Designing an antibody against a PLAT domain

How does an antibody grip a surface that offers it so few large side chains? This site, on a PLAT domain-containing protein from metagenomes, is largely loops of small and polar residues, with hydrophobic and charged side chains alongside. A binder has to pair with polar groups that would otherwise face water while also covering the greasy ones.

The target, possibly one domain of a larger protein: MKQEFIRGSRKRFETTITDLSGNAQNPDAGTCFVRLEKGGIYNPDSTPWHLCSAVGGTGEFGADIWLQNSLTLGDWVARFKWEIAGVPDYDSFEFVLKRKDQPWVNRGGPRL

The starting antibody variable domains: VH: EVQLQQSGPELVKPGASVKMSCKASGYTFADYPMHWVKQKPGQGLEWIGYIYVEPDFIKYNEKFKGKATLTSDKSSSTAYMELSSLTSEDSAVYYCARLTGGFYWGQGTLVTVSA VL: DIVMTQSPATLSVTPGDRVSLSCRASQSIQNKVHWYRQKSHESPRLLIKYAKTLDSGIPSRFSGSGSGSDFTLSINSVEPEDVGVYYCQNSAALPLTFGSGTKLEIK

Backbone model:
Amino acid sequence: MKQEFIRGSRKRFETTITDLSGNAQNPDAGTCFVRLEKGGIYNPDSTPWHLCSAVGGTGEFGADIWLQNSLTLGDWVARFKWEIAGVPDYDSFEFVLKRKDQPWVNRGGPRL
Amino acid sequence: EVQLQQSGPELVKPGASVKMSCKASGYTFADYPMHWVKQKPGQGLEWIGYIYVEPDFIKYNEKFKGKATLTSDKSSSTAYMELSSLTSEDSAVYYCARLTGGFYWGQGTLVTVSA
Amino acid sequence: DIVMTQSPATLSVTPGDRVSLSCRASQSIQNKVHWYRQKSHESPRLLIKYAKTLDSGIPSRFSGSGSGSDFTLSINSVEPEDVGVYYCQNSAALPLTFGSGTKLEIK
């Protein structure tokens, strides 16, 4: 079941980085990035790469990304890349970008 | 063989700007960030920042924001650094370096700021 | 910012001496420390990467040890060409930071 995120909000994207033995390991400084890709491939709707920083314990890295209202709704992939001792590695997860629901009663919608 | 060839020494006046270059060879320029490091005469090393071509990204040490500007030209495999509003505190050797996936340093560019 | 504290500032030795250079990080950085030697009028030269791994072409008299926040570079028999300034470098977090250096001299 895919996570659902709301457009027009800030969301933390994070991953747990492990070495080959499955132990938590921090990446080389300045090498961890995340990009959001519409449909799971790079395209004009993709976000820039955002530099990740530590967000918790060892190996927990992420970035806060503003999900602009101009982003296309639907299926997305958050794609991570990093290096440990110069060796690149990757992770990804799927999510669905939805519009914020706004009932008309509390918005400048039609007055009946 | 990886080589980082830096531009020659610069003698400049206070208040001016200087732009130096670092030409990379022996590897795919876009695959690795280029770092820049300052060393004042007889002193230690300070990290200025880095530039990635892919993923098109620049990070500065807060100490050098507004002083240093990093750019690159993928087609010539060349990274550039411009220093603005020069003072005597900017007189130093400036190195470009690759510090990920291998460790390679340029020969340094001496900048001397003199009235 | 991660502060890298090196000691001693200067170390005067006789060829053949065993020496140890200290580097302490202000927080745990696991093994993400590199050691360089800089000879007069030269660029830094990597000696040891990731605390313990000797770089290619570096003589076996050099070794690295430590993890977490305390690191040591050792030279088991100093030679005259080892004169220079030794720096440790944090590679665990940006900004990258260097120690103030240990100057190794022959007396």

Every structure and every effect on binding described here comes from a computer prediction, with nothing measured. Numbering runs sequentially along each chain and follows no antibody convention.

At the start, heavy-chain Tyr50 hydrogen-bonds to the backbone of target Gly30, while heavy-chain Tyr52, Pro55 and Phe57 gather around target Phe33. Light-chain Gln30, Lys32, Tyr50, Ser91 and Leu94 line the target loop from Gln25 to Gly30. Each round edits the baseline, the best design so far.

What happens with tryptophan in place of both heavy-chain Tyr50 and light-chain Tyr50?

Result: The pair is predicted to be deleterious, so the baseline stays. Both new rings lie against the target, but the hydrogen bonds to the Gly30 backbone and to Asp28 disappear. Extra aromatic surface apparently does not repay the loss of the tyrosine hydroxyls.

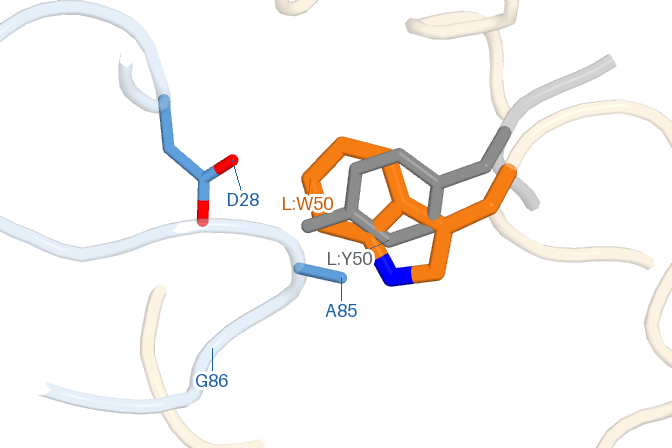
Tryptophan (orange) in place of light-chain Tyr50 (gray), with target Asp28, Ala85 and Gly86 in blue. Dashes in these pictures mark polar contacts in a single prediction; a bond that most other predictions lack is treated as absent in the text.

What about lysine in place of heavy-chain Tyr50, glycine in place of light-chain Gln30 and aspartate in place of light-chain Ala92?

Result: This is predicted to be severely damaging and is dropped. The old tyrosine and glutamine hydrogen-bond to target Gln25, Asn26 and Gly30 between them. The variant cannot be placed reliably, so its own contacts are unknown.

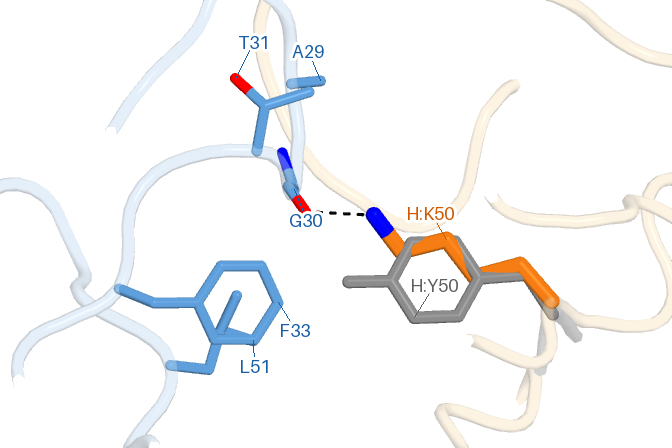
Lysine in place of heavy-chain Tyr50, near target Gly30, Thr31 and Phe33.

How does the design fare with valine in place of heavy-chain Phe57, tyrosine in place of heavy-chain Gly101 and arginine in place of light-chain Ser91?

Result: The set is predicted to be very harmful, and none of it is kept. In the baseline, the phenylalanine covers target Phe33 and Leu51, and the serine pairs backbone to backbone with target Ala29. No dependable arrangement emerges for the variant, and no single edit can be blamed.

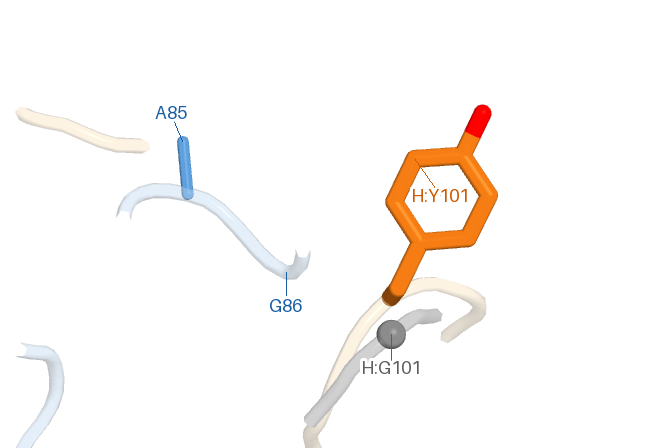
Tyrosine in place of heavy-chain Gly101, laid onto the earlier pose beside target Ala85 and Gly86.

Suppose the light chain takes asparagine in place of both Ser91 and Ala92, and glutamate in place of Ala93. What follows?

Result: The trio is predicted to be beneficial and becomes the baseline. Light-chain Asn92 hydrogen-bonds to target Asn26, where alanine only grazed the loop. Its neighbor Asn91 keeps the backbone bond to target Ala29, which the glutamate merely brushes. The added bond plausibly helps, although light-chain Lys32 loses its salt bridge to target Asp28.

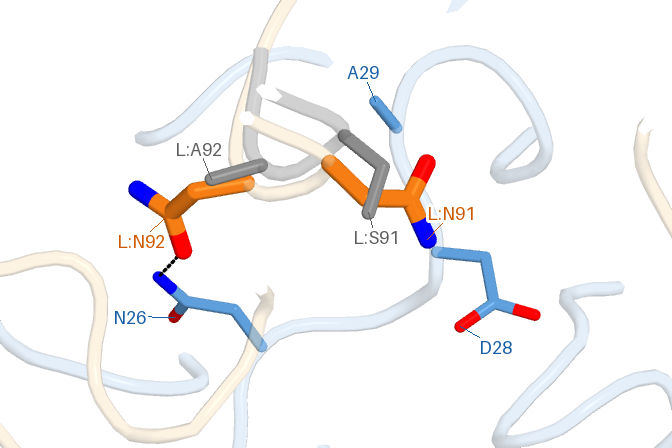
Asparagines in place of light-chain Ser91 and Ala92, with target Asn26, Asp28 and Ala29.

What if the heavy chain carries arginine in place of Tyr50 and tyrosine in place of Phe57?

Result: These edits are predicted to be strongly deleterious and are discarded. Arginine still bonds to the backbone of target Gly30 but no longer rests against that residue, and the new tyrosine still covers target Phe33 and Leu51. Such modest contact changes do not explain so large a drop.

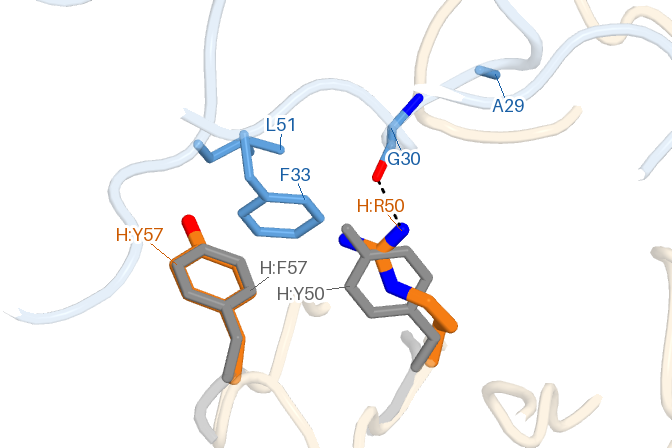
Arginine in place of heavy-chain Tyr50 and tyrosine in place of heavy-chain Phe57, with target Gly30, Phe33 and Leu51.

What comes of valine in place of heavy-chain Phe57, histidine in place of light-chain Tyr50 and arginine in place of light-chain Leu94?

Result: Together they are predicted to be highly damaging, leaving the baseline unchanged. The replaced residues touch both the target's hydrophobic patch and its loop at Asp28, Ala29 and Gly30. Where their replacements would sit is uncertain.

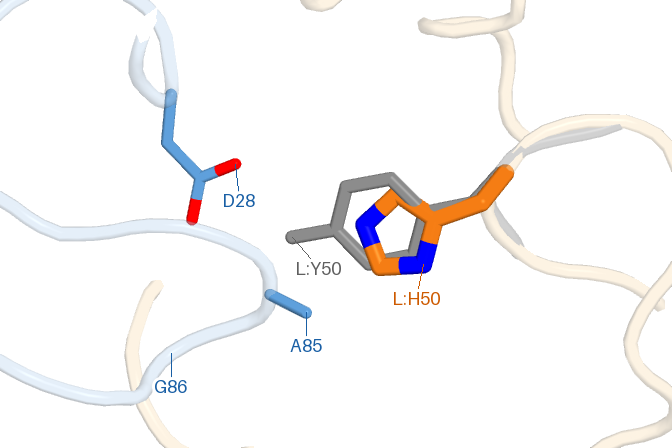
Histidine in place of light-chain Tyr50, laid onto the earlier pose beside target Asp28, Ala85 and Gly86.

And lysine in place of heavy-chain Tyr50, glutamate in place of heavy-chain Tyr52 and histidine in place of light-chain Leu94?

Result: This round is predicted to be very harmful and is set aside. It yields no trustworthy complex, but trading the rings beside target Gly30 and Phe33 for charges may be costly, since charged groups resist leaving water.

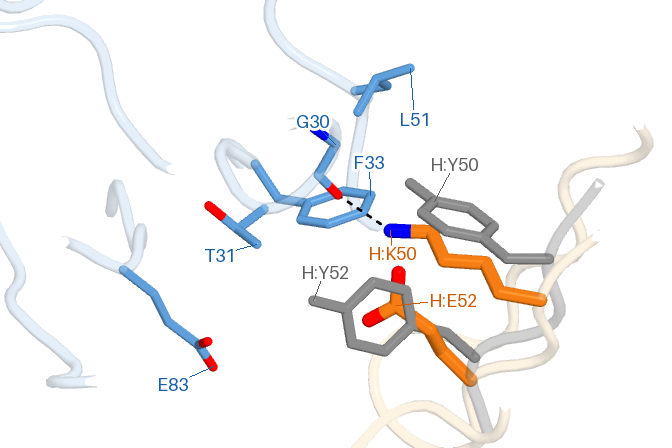
Lysine in place of heavy-chain Tyr50 and glutamate in place of heavy-chain Tyr52, with target Gly30, Phe33 and Glu83.

How about phenylalanine in place of Leu94 and glutamate in place of Leu96, both in the light chain?

Result: The combination is predicted to be sharply deleterious, so both leucines stay. The first lies against target Ala29 and Gly30, and the second just reaches Ala29. Neither target residue offers glutamate a countercharge, though the variant's position is too uncertain to confirm a cause.

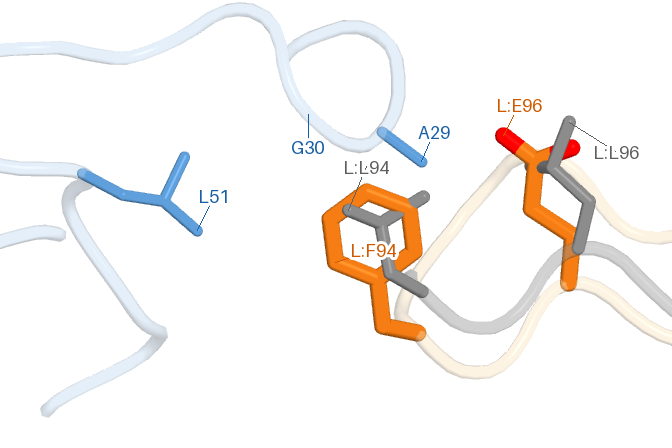
Phenylalanine in place of light-chain Leu94 and glutamate in place of light-chain Leu96, with target Ala29, Gly30 and Leu51.

What would you expect from phenylalanine in place of light-chain Tyr50 and isoleucine in place of light-chain Asn92?

Result: The pair is predicted to be damaging and is not kept. Phenylalanine still meets target Ala85 but loses Asp28, and isoleucine cannot hydrogen-bond through its side chain to target Asn26. This stretch of loop seems to prefer polar partners.

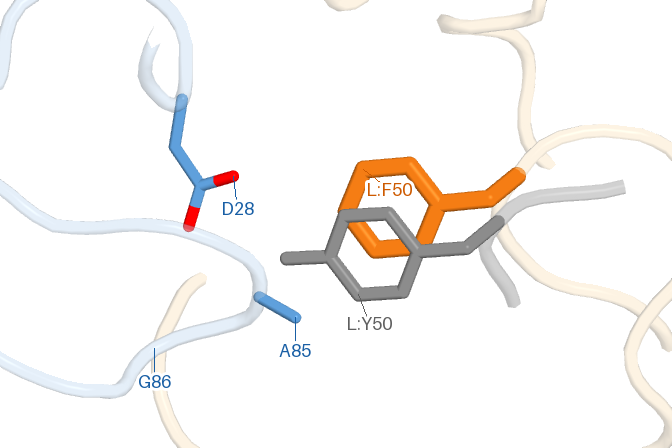
Phenylalanine in place of light-chain Tyr50, with target Asp28, Ala85 and Gly86.

What is the effect of valine in place of heavy-chain Phe57 and alanine in place of light-chain Asn92?

Result: It is predicted to be harmful, and the baseline holds. Valine reaches target Phe33 but not Leu51, while alanine gives up the bond to target Asn26. Light-chain Lys32 regains its salt bridge, apparently without making up the difference.

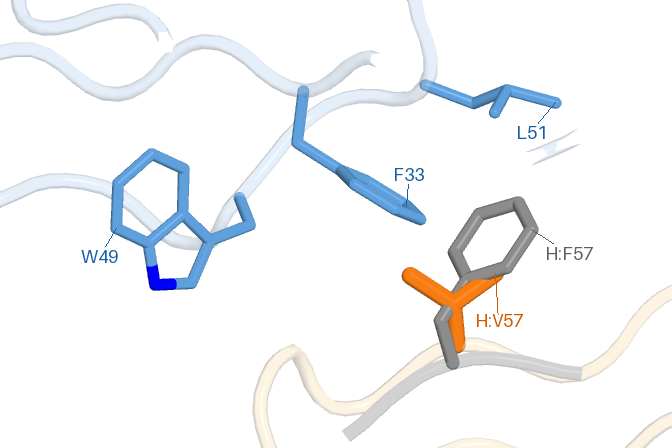
Valine in place of heavy-chain Phe57, with target Phe33, Trp49 and Leu51.

What if the light chain has valine in place of Tyr50, leucine in place of Asn91 and methionine in place of Leu94?

Result: The three are predicted to be severely damaging and are dropped. Valine loses target Asp28, and methionine touches target Gly30 but loses Ala29. The new leucine preserves the backbone bond to Ala29, which needs no side-chain atoms. The hold on the loop appears thinner overall.

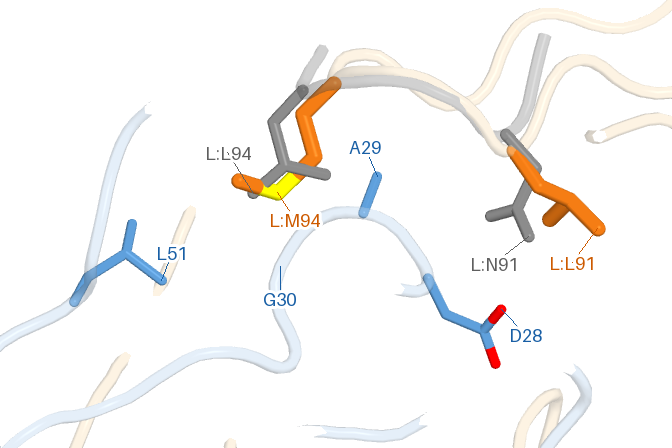
Methionine in place of light-chain Leu94 and leucine in place of light-chain Asn91, with target Asp28, Ala29 and Gly30.

How do phenylalanine in place of Pro55 and tyrosine in place of Gly101 fare in the heavy chain?

Result: They are predicted to be advantageous, and both enter the baseline. Phenylalanine meets target Phe33, Trp49 and Lys81, as proline did, but with a broader ring. Tyrosine settles against target Gly86, which glycine scarcely reached, and heavy-chain Glu54 gains a salt bridge to target Lys81. Fuller packing is a likely reason, though either edit could be responsible.

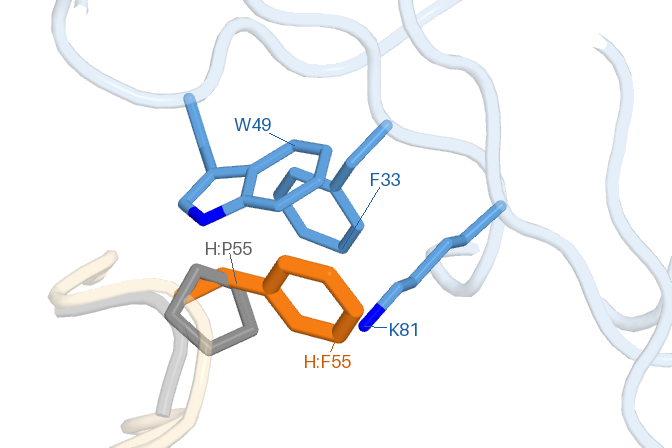
Phenylalanine in place of heavy-chain Pro55, with target Phe33, Trp49 and Lys81.

What about glycine in place of heavy-chain Phe55 and tyrosine in place of light-chain Gln30?

Result: This is predicted to be strongly deleterious and is rejected. Glycine leaves only a glancing contact with target Trp49. Tyrosine bonds to target Thr58 but forfeits the bonds to Gln25 and Asn26. These losses seem to outweigh new contacts elsewhere.

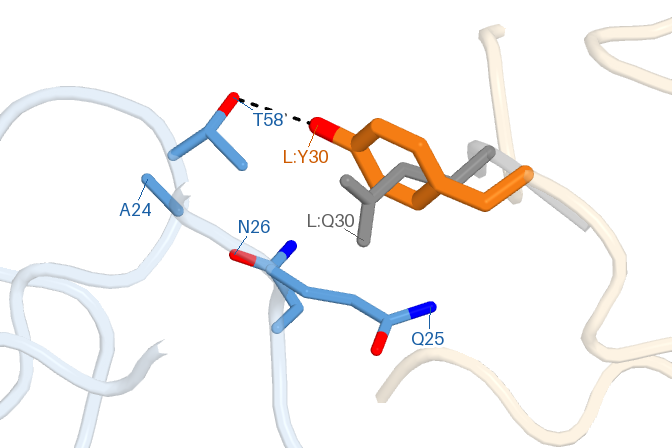
Tyrosine in place of light-chain Gln30, with target Gln25, Asn26 and Thr58.

What follows from methionine in place of heavy-chain Phe57 and lysine in place of light-chain Asn91?

Result: The edits are predicted to be very harmful, and neither is retained. They remove a ring from target Phe33 and Leu51 and put a charge at the position paired with target Ala29. With no reliable structure, the cause stays open.

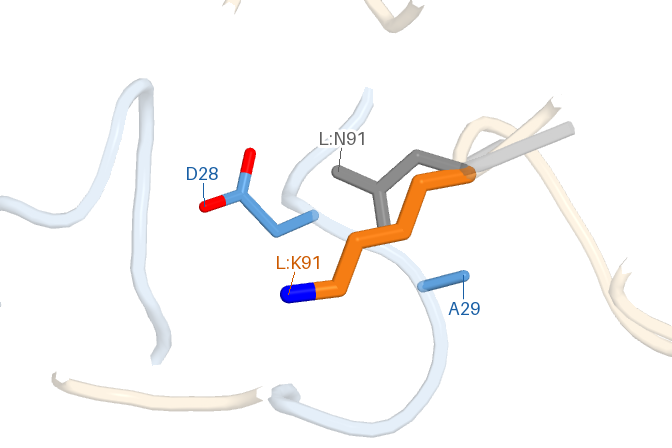
Lysine in place of light-chain Asn91, with target Asp28 and Ala29.

And isoleucine in place of heavy-chain Phe57, with histidine in place of light-chain Asn92?

Result: This pairing is predicted to be highly damaging, so the baseline stands. Histidine keeps the bond to target Asn26, but isoleucine loses target Leu51, which heavy-chain Lys59 now touches. The salt bridge to target Lys81 also goes, suggesting a poorer fit on the heavy-chain side.

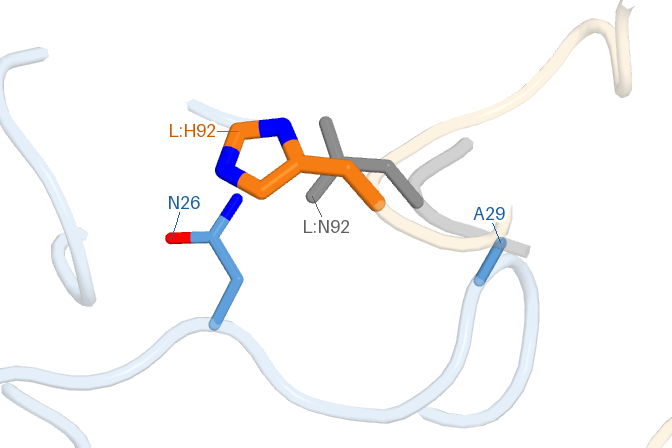
Histidine in place of light-chain Asn92, with target Asn26 and Ala29.

What happens when the heavy chain takes tryptophan in place of Tyr52 and aspartate in place of Gly102?

Result: The change is predicted to be helpful and gives the new baseline. Tyrosine touched target Phe33 and hydrogen-bonded to Glu83. Tryptophan gives up that bond but spreads across target Thr31, Phe33 and Glu83, which may explain the gain. Heavy-chain position 102 has no lasting target contact before or after, though it could act indirectly.

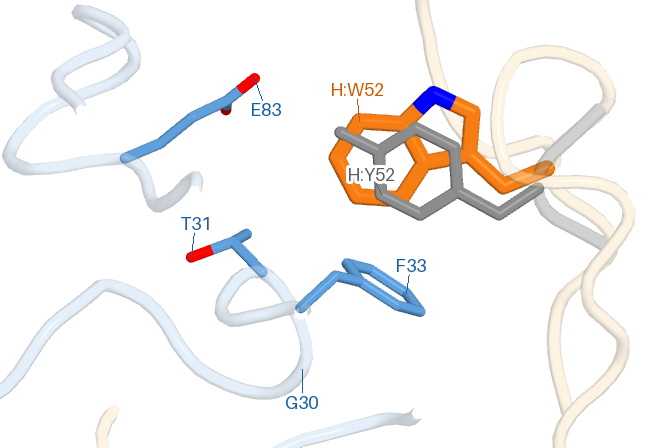
Tryptophan in place of heavy-chain Tyr52, with target Thr31, Phe33 and Glu83.

What of lysine in place of heavy-chain Tyr50, leucine in place of heavy-chain Phe55 and glycine in place of light-chain Asn92?

Result: The set is predicted to be severely deleterious and is discarded. Lysine bonds to target Gly30 without the ring's packing, leucine misses target Lys81, and glycine loses the bond to target Asn26. Heavy-chain Trp52 and Glu54 shed contacts too, so the disturbance appears to spread.

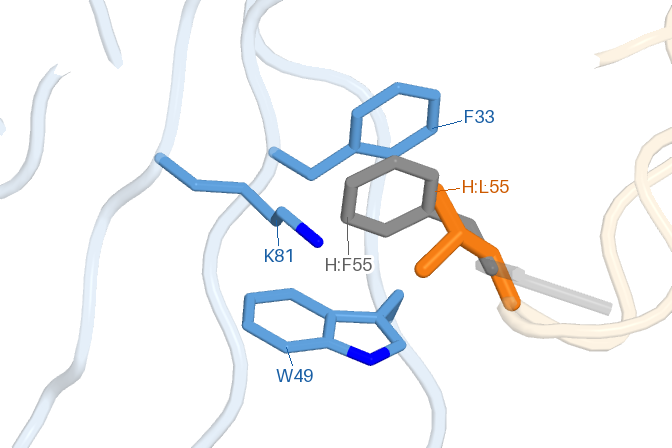
Leucine in place of heavy-chain Phe55, with target Phe33, Trp49 and Lys81.

How does the design respond to glutamine in place of heavy-chain Tyr101, serine in place of light-chain Asn31 and lysine in place of light-chain Asn91?

Result: The round is predicted to be very harmful and is not adopted. Glutamine adds a bond to the backbone of target Gly86, and lysine keeps the backbone bond to target Ala29. Serine loses a faint touch on target Gln25, and heavy-chain Trp52 leaves target Glu83. These shifts hardly account for the size of the effect.

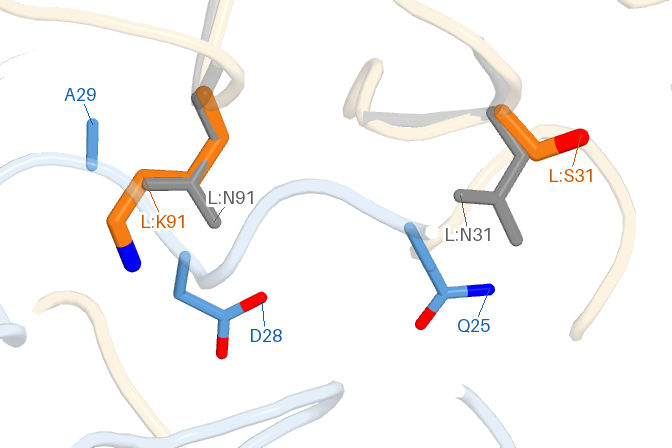
Lysine in place of light-chain Asn91 and serine in place of light-chain Asn31, with target Gln25, Asp28 and Ala29.

The best design overall carries heavy-chain Trp52, Phe55, Tyr101 and Asp102 with light-chain Asn91, Asn92 and Glu93. Together these edits are predicted to be strongly beneficial relative to the start, and the interface is modelled with confidence.

Its sequences: VH: EVQLQQSGPELVKPGASVKMSCKASGYTFADYPMHWVKQKPGQGLEWIGYIWVEFDFIKYNEKFKGKATLTSDKSSSTAYMELSSLTSEDSAVYYCARLTYDFYWGQGTLVTVSA VL: DIVMTQSPATLSVTPGDRVSLSCRASQSIQNKVHWYRQKSHESPRLLIKYAKTLDSGIPSRFSGSGSGSDFTLSINSVEPEDVGVYYCQNNNELPLTFGSGTKLEIK

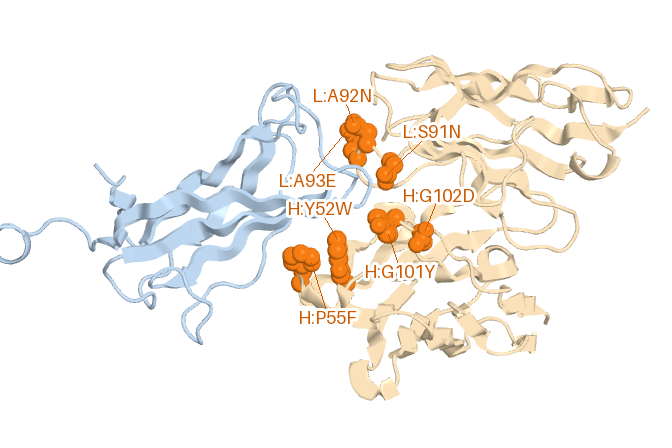
The final complex, with the target pale blue, the binder pale orange and side chains that differ from the start as orange spheres.

So what does this target want? Since no edit was made alone, each preference is an inference. Over target Phe33, Trp49 and Leu51, the predictions favor broad aromatic side chains: heavy-chain Trp52, Phe55 and Phe57, with Glu54 beside them pairing with target Lys81. They also favor heavy-chain Tyr50 and Tyr101 against target Gly30 and Gly86 respectively, where the lack of a side chain lets a ring approach the backbone.

Along the polar loop, the predictions favor hydrogen-bonding partners: light-chain Gln30, Lys32 and Asn92 for target Asn26, and light-chain Tyr50 for target Asp28, whose charge that lysine also meets. Light-chain Asn91 and Leu94 hold target Ala29 by a backbone bond and by packing.

The predictions disfavor combinations that replace either Tyr50, heavy-chain Phe57 or light-chain Leu94, shrink heavy-chain Phe55, or put a positive charge at light-chain position 91. What they favor is adding packing and polar bonds while leaving those anchors in place.